Reshaping a minibinder against a DUF4262 protein

The starting design is a 72-residue minibinder that lies strand to strand against a DUF4262 domain-containing protein from Gammaproteobacteria. Every structure and binding effect described here is a computational prediction, not a measurement.

Target sequence: MSDVMGKVEDDIKKHGWHVLSVFSKDAPSFSYSIGFTETLDHPEIIMSGLDTSLMHSLINDIGQLIRNGQRFTNNQLSEEVIKGYPVKFSKISELNKEEYLRAAVSIYSIEKFDALQCIWPDKEGKFQEESNTAQEVLS

Starting design: DATPEEAVEAFFKYAEDNGIDVTVVPLAQNEDDGTFYVFAYNEDDPDEGIRKFAVIPDDDEPDGFRIIEINR

Here is the predicted structure of the unmutated complex.
């Protein structure tokens, strides 16, 4: 059955959230949290375009920061996710929640959670609309 | 140890070889046995539903993985 969904639900119960990775033939891979809403009262977080091991690690780090009292909001810059390296949080549109965070929509219903993308800058410090990066932006 | 990227590469080849028309692969790994679970779909036809597979590391296979569809 659903060892995939069972694994997700078990991780939420045992660890507070699950980090799901999604691969695509024609677009950058992405990873997102499932359970920040339920456990931390915080929007879910999605990242795109980095190595999946790294994205998984960073999303877990974000979860720990939130558990320890951090809150992230739309348009916020932060150097605490990657020390000394800014990332930017951007709210995900309702359309892109349904298109990209499908497992979270299945578990919570689309109206029960919000999501933020954690956007990393290119090597010159620019965020996507100002530079060439390998990440999709889902505003 | 097998990586998620290796499992996905094997899965996309399996899908091509078997005429399975999917382009997006959400993937989770069972930490206890290393099995990768995918629920794959075609992004251009999301209403077709999701097909679920176990992608199991297996040294006896030429590609290093045994792939089984779950509850089709």
């Amino acid at each position: 059955m659903s060892d995939v969904m069972g694994k997700v639900e078990d991780d939420i119960k045992k660890h507070g959230w699950h980090v799901l990775s999604v691969f695509s033939k024609d677009a950058p891979s992405f990873s997102y949290s499932i359970g920040f809403t339920e456990t931390l009262d915080h929007p879910e977080i999605i990242m795109s375009g980095l190595d999946t091991s790294l994205m998984h690690s960073l999303i877990n780090d974000i979860g720990q920061l939130i558990r320890n009292g951090q809150r992230f909001t739309n348009n916020q810059l932060s150097e605490e996710v990657i020390k000394g390296y800014p990332v930017k949080f951007s709210k995900i549109s309702e359309l892109n929640k349904e298109e990209y965070l499908r497992a979270a929509v299945s578990i919570y219903s689309i109206e029960k959670f919000d999501a933020l993308q954690c956007i990393w800058p290119d090597k010159e410090g620019k965020f996507q609309e100002e530079s060439n990066t390998a990440q999709e932006v889902l505003s | 140890d097998a990586t998620p990227e290796e499992a996905v590469e094997a899965f996309f080849k399996y899908a091509e070889d078997n005429g399975i028309d999917v382009t997006v692969v959400p993937l989770a790994q069972n930490e206890d046995d290393g099995t990768f679970y995918v629920f794959a779909y075609n992004e251009d036809d999301p209403d077709e539903g999701i097909r679920k597979f176990a992608v199991i590391p297996d040294d006896d296979e030429p590609d290093g993985f045994r792939i089984i569809e779950i509850n089709r």

In the binder's first strand, Thr23, Val25 and Leu27 form backbone hydrogen bonds with target Lys25, Phe23 and Ser21, respectively. Binder Pro4, Glu5, Val8 and Leu27 gather around target Phe23, while Tyr37 and Phe39, on the second strand, meet target Val4.

The first step, Y41F, removes the hydroxyl from a second-strand tyrosine resting against target Arg102. Computed binding goes down. The variant cannot be placed reliably, so a role for the hydroxyl is only a guess.

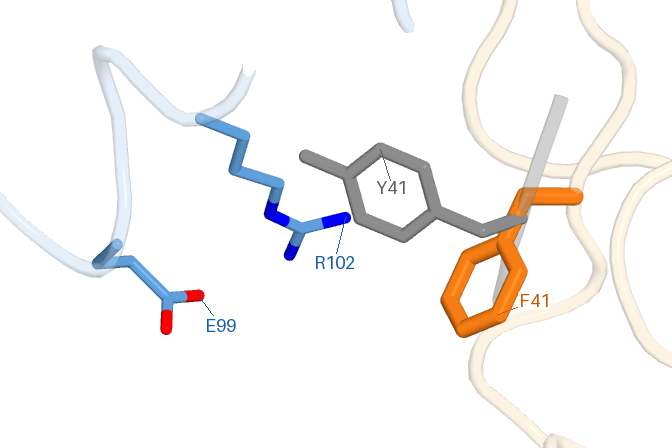
Y41F beside target Glu99 and Arg102, with the old side chain gray, the new one orange and target residues blue. In every panel, a dashed line is a polar contact in that particular model; the description keeps to bonds found in a majority of the models.

F12E puts an acid in the first helix, where phenylalanine leans on target Lys25. The mutation is predicted to impair binding severely, and no dependable complex emerges. A possible charge pair apparently cannot replace a ring that may cover the lysine's hydrocarbon stem and brace the helix.

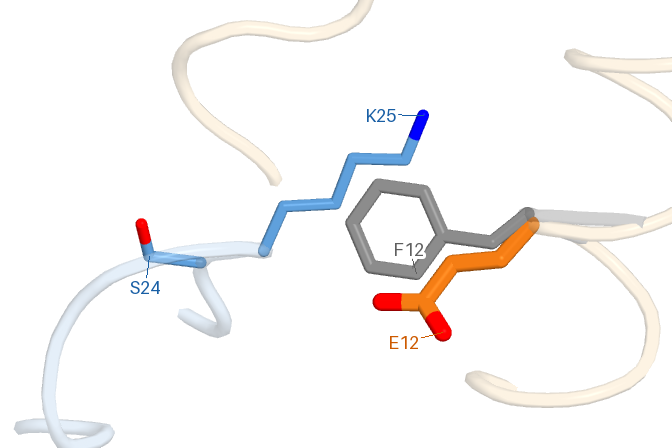
F12E, overlaid on the earlier pose, near target Ser24 and Lys25.

N30D changes a first-strand asparagine that has no lasting target contact. Computed binding goes up, and the variant becomes the incumbent, the best design so far and the base for further mutations. Asp30 forms a salt bridge with target Lys7, the likely source of the gain.

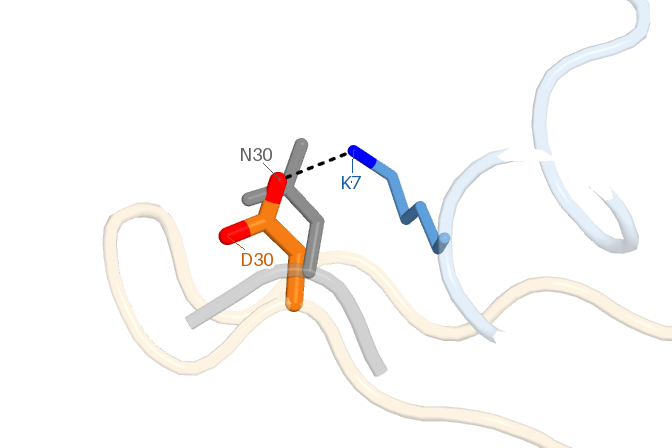
N30D beside target Lys7.

V25R/N71D alters the valine paired with the backbone of target Phe23, along with a loop asparagine lacking a steady partner. Computed binding falls sharply, leaving the arrangement uncertain. A long, charged side chain may disturb the strand pairing, though the two mutations are not separated.

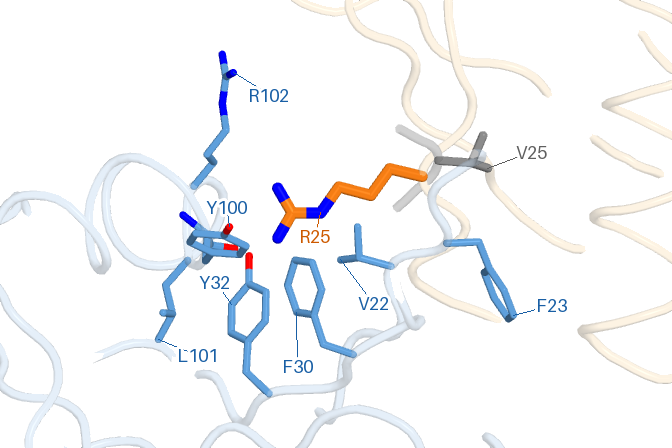
V25R, overlaid on the earlier pose, among target residues including Val22, Phe23, Phe30 and Arg102.

V25Y alone gives the same strand position an aromatic ring. This too is predicted to impair binding greatly, with no trustworthy placement. Both replacements are much larger than valine, suggesting that the site needs a compact side chain.

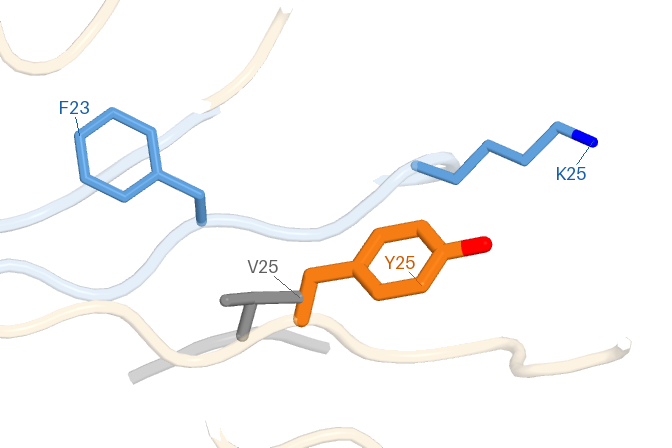
V25Y near target Phe23 and Lys25.

I70N replaces a loop isoleucine that touches target Met1 in the starting design but has no stable contact in the incumbent. Computed binding rises greatly, and the mutation is kept. Asn70 hydrogen-bonds to the backbone of target Ser2. Binder Ala28 now meets target Val4 and Lys7, and binder Glu31 forms a salt bridge with that lysine, while binder Tyr41 draws away from target Arg102. The gain may reflect a resettling against the target's N-terminal region.

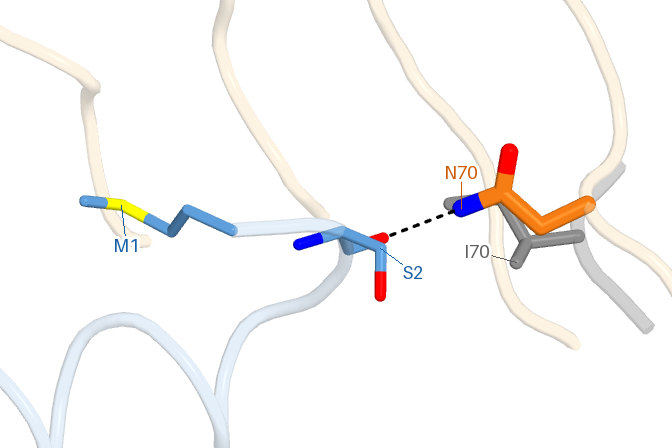
I70N beside target Met1 and Ser2.

E31F/F39N exchanges that bridging glutamate and a phenylalanine covering target Asp3, Val4 and Met5. The pair is predicted to improve binding and joins the incumbent. Phe31 rests on target His56, and Asn39 retains only the Val4 contact. Binder Pro4 and Asp30 gain packing against target Thr52 and Lys7, respectively, while binder Pro26 leaves target Val22. The new packing may outweigh the losses, but neither mutation can be credited alone.

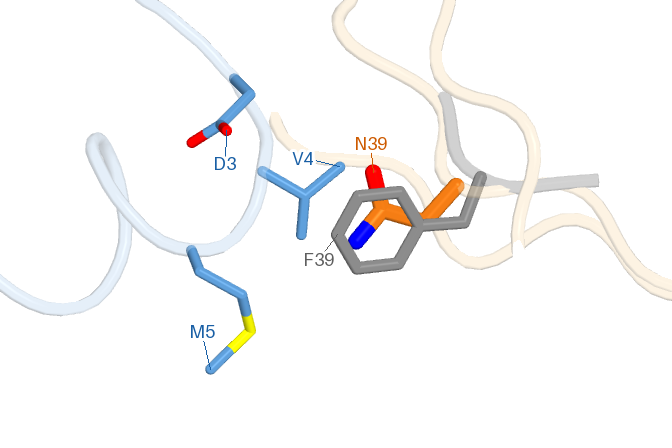
F39N near target Asp3, Val4 and Met5.

L27K puts a charge in place of the leucine that pairs with target Ser21 and touches target Phe23. Computed binding drops steeply, and no clear docking arrangement remains. Lysine is probably costly to bury in the cluster around that ring.

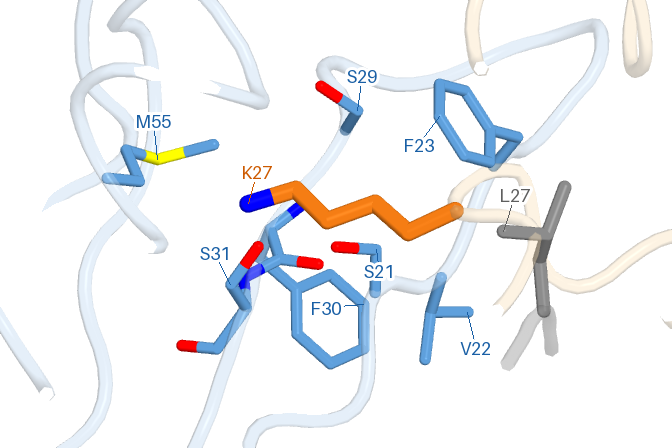
L27K, overlaid on the earlier pose, among target residues including Ser21, Phe23 and Met55.

L27S/Y41Q shrinks the same leucine and replaces a tyrosine that now only grazes target Arg102. Computed binding goes down. Both positions keep their contacts, and binder Glu43 gains a salt bridge with Arg102, while binder Glu5 shifts its packing from target Phe23 to Thr52. Serine may cover Phe23 less well, although the contacts do not settle the cause.

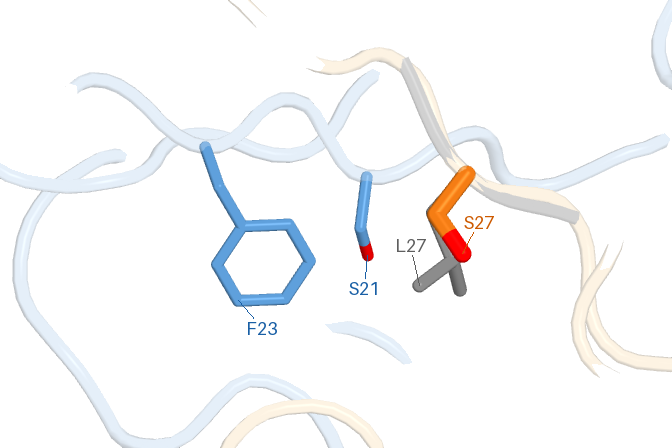
L27S beside target Ser21 and Phe23.

V24K lengthens a first-strand residue that brushes target Val22, Phe23 and Ser24. Computed binding is essentially unchanged, and the incumbent stays. Lys24 lies against target Val22, Ser24 and Phe30, and neighboring contacts grow, but binder Pro4 and Glu5 lose some of their hold around target Phe23 and Thr52. These changes may cancel.

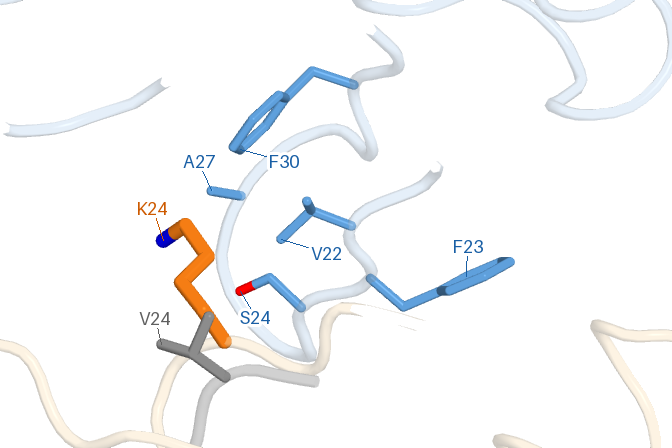
V24K among target residues including Val22, Ser24 and Phe30.

V8M/D30Q enlarges a helix residue touching target Phe23 and neutralizes the partner of target Lys7. The combination is predicted to impair binding. Met8 still meets Phe23, though binder Glu5 no longer does, and Gln30 scarcely reaches Lys7. The lost salt bridge is a plausible cause, given the earlier result for N30D.

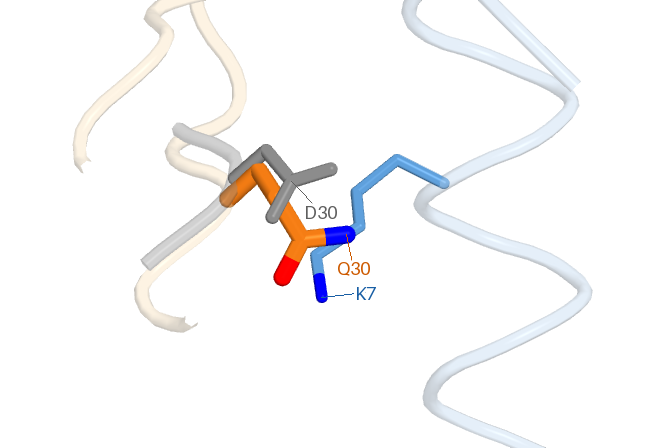
D30Q beside target Lys7.

E5D/F31E shortens the glutamate that touches target Phe23 and hydrogen-bonds to target Thr52, and removes the ring resting on target His56. Computed binding declines. Asp5 loses those contacts and sits near the like charge of target Asp51, Glu31 finds no steady partner, and binder Pro4 leaves Thr52. Either mutation could be responsible.

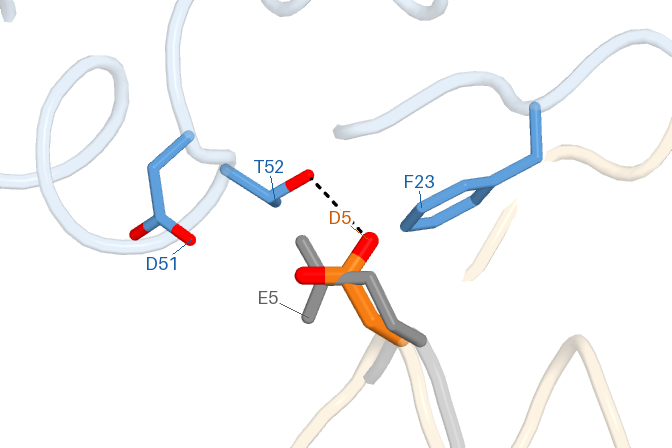
E5D near target Phe23, Asp51 and Thr52.

L27I substitutes an isomer for the leucine beside target Ser21 and Phe23. Predicted binding holds about level, so leucine stays. Ile27 preserves the backbone bond and ring contact and adds packing against Ser21, while binder Phe31 leaves target His56. A similar hydrophobic volume seems sufficient here.

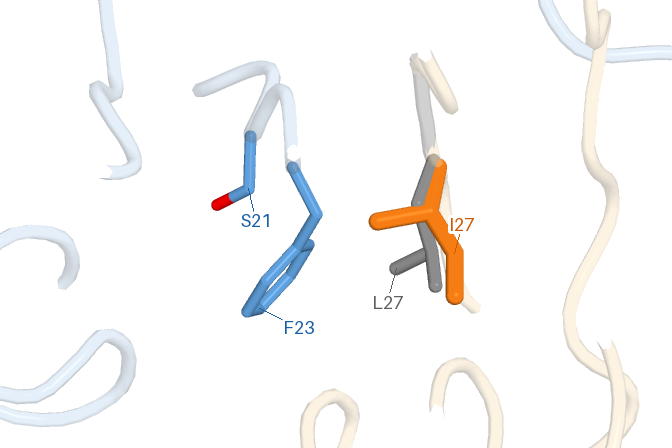
L27I beside target Ser21 and Phe23.

D30I/Y37R replaces the aspartate paired with target Lys7 and the tyrosine lying across target Ser2, Asp3 and Val4. A large fall in computed binding follows. Ile30 makes no lasting contact, Arg37 only skims Ser2 and Asp3, and binder Pro4 parts from target Thr52. Two supports for the target's N-terminal region probably go at once.

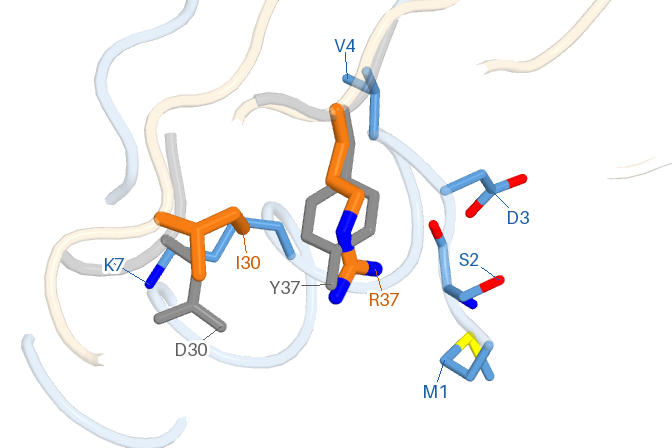
D30I/Y37R near target Met1 through Val4 and Lys7.

E5S/K52Y trims the glutamate at target Phe23 and Thr52 and replaces a third-strand lysine salt-bridged to target Asp3. The step is predicted to impair binding. Both new residues make only glancing contact, and binder Pro4 and Phe31 lose target Thr52 and His56, although binder Pro26 regains target Val22. The missing polar interactions likely contribute.

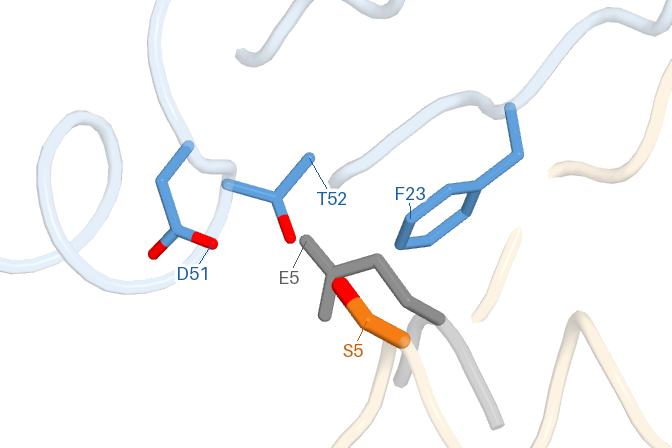
E5S near target Phe23, Asp51 and Thr52.

N70V changes the loop asparagine, which in the incumbent simply rests against target Met1. Computed binding barely moves, and asparagine is retained. Val70 makes the same contact, suggesting that the earlier hydrogen bond to target Ser2 is dispensable by this stage.

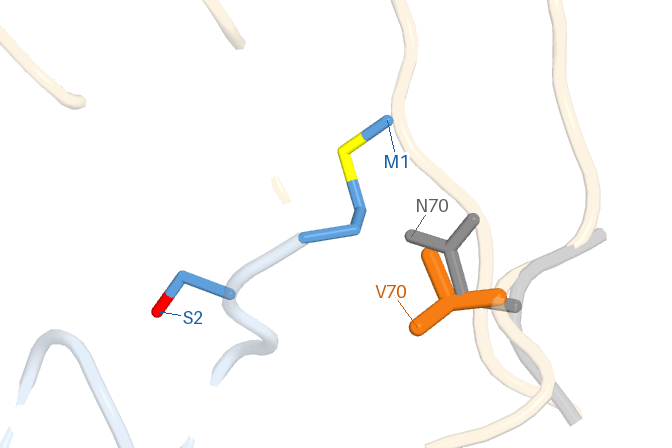
N70V beside target Met1 and Ser2.

The best design overall carries N30D/E31F/F39N/I70N. Its computed binding is far better than that of the start, and its interface is modelled with confidence.

Final design: DATPEEAVEAFFKYAEDNGIDVTVVPLAQDFDDGTFYVNAYNEDDPDEGIRKFAVIPDDDEPDGFRIIENNR

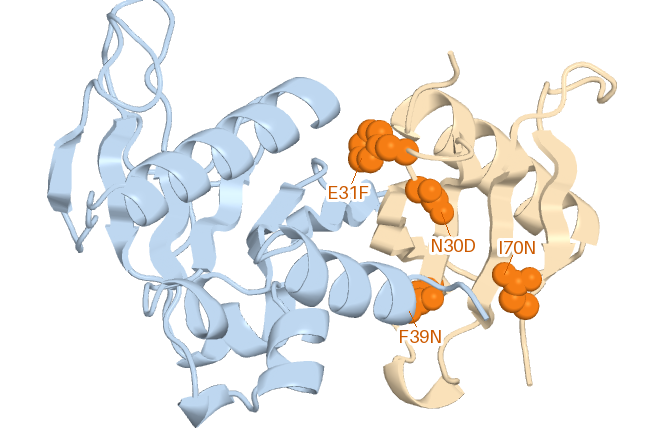
The final complex, with the target pale blue, the binder pale orange and the mutated side chains as orange spheres.

The predictions favor a binder that pairs its backbone with the target at binder positions 23, 25 and 27, with compact valine at 25 and leucine or isoleucine at 27. Binder Pro4, Val8 and Glu5 complete the enclosure of target Phe23, with glutamate long enough to reach target Thr52, and Phe12 supplies a ring against target Lys25.

At the target's N-terminal region, they favor an acid at binder position 30 facing Lys7. Binder Tyr37, Lys52 and the Phe31/Asn39 pair also appear useful, though, like Glu5, they are tested only in double mutations. At position 70, asparagine is preferred to isoleucine, and valine serves about equally in the final setting. The predictions argue against bulk at 25, an acid at 12, lysine at 27, and giving up the salt bridges to target Lys7 and Asp3.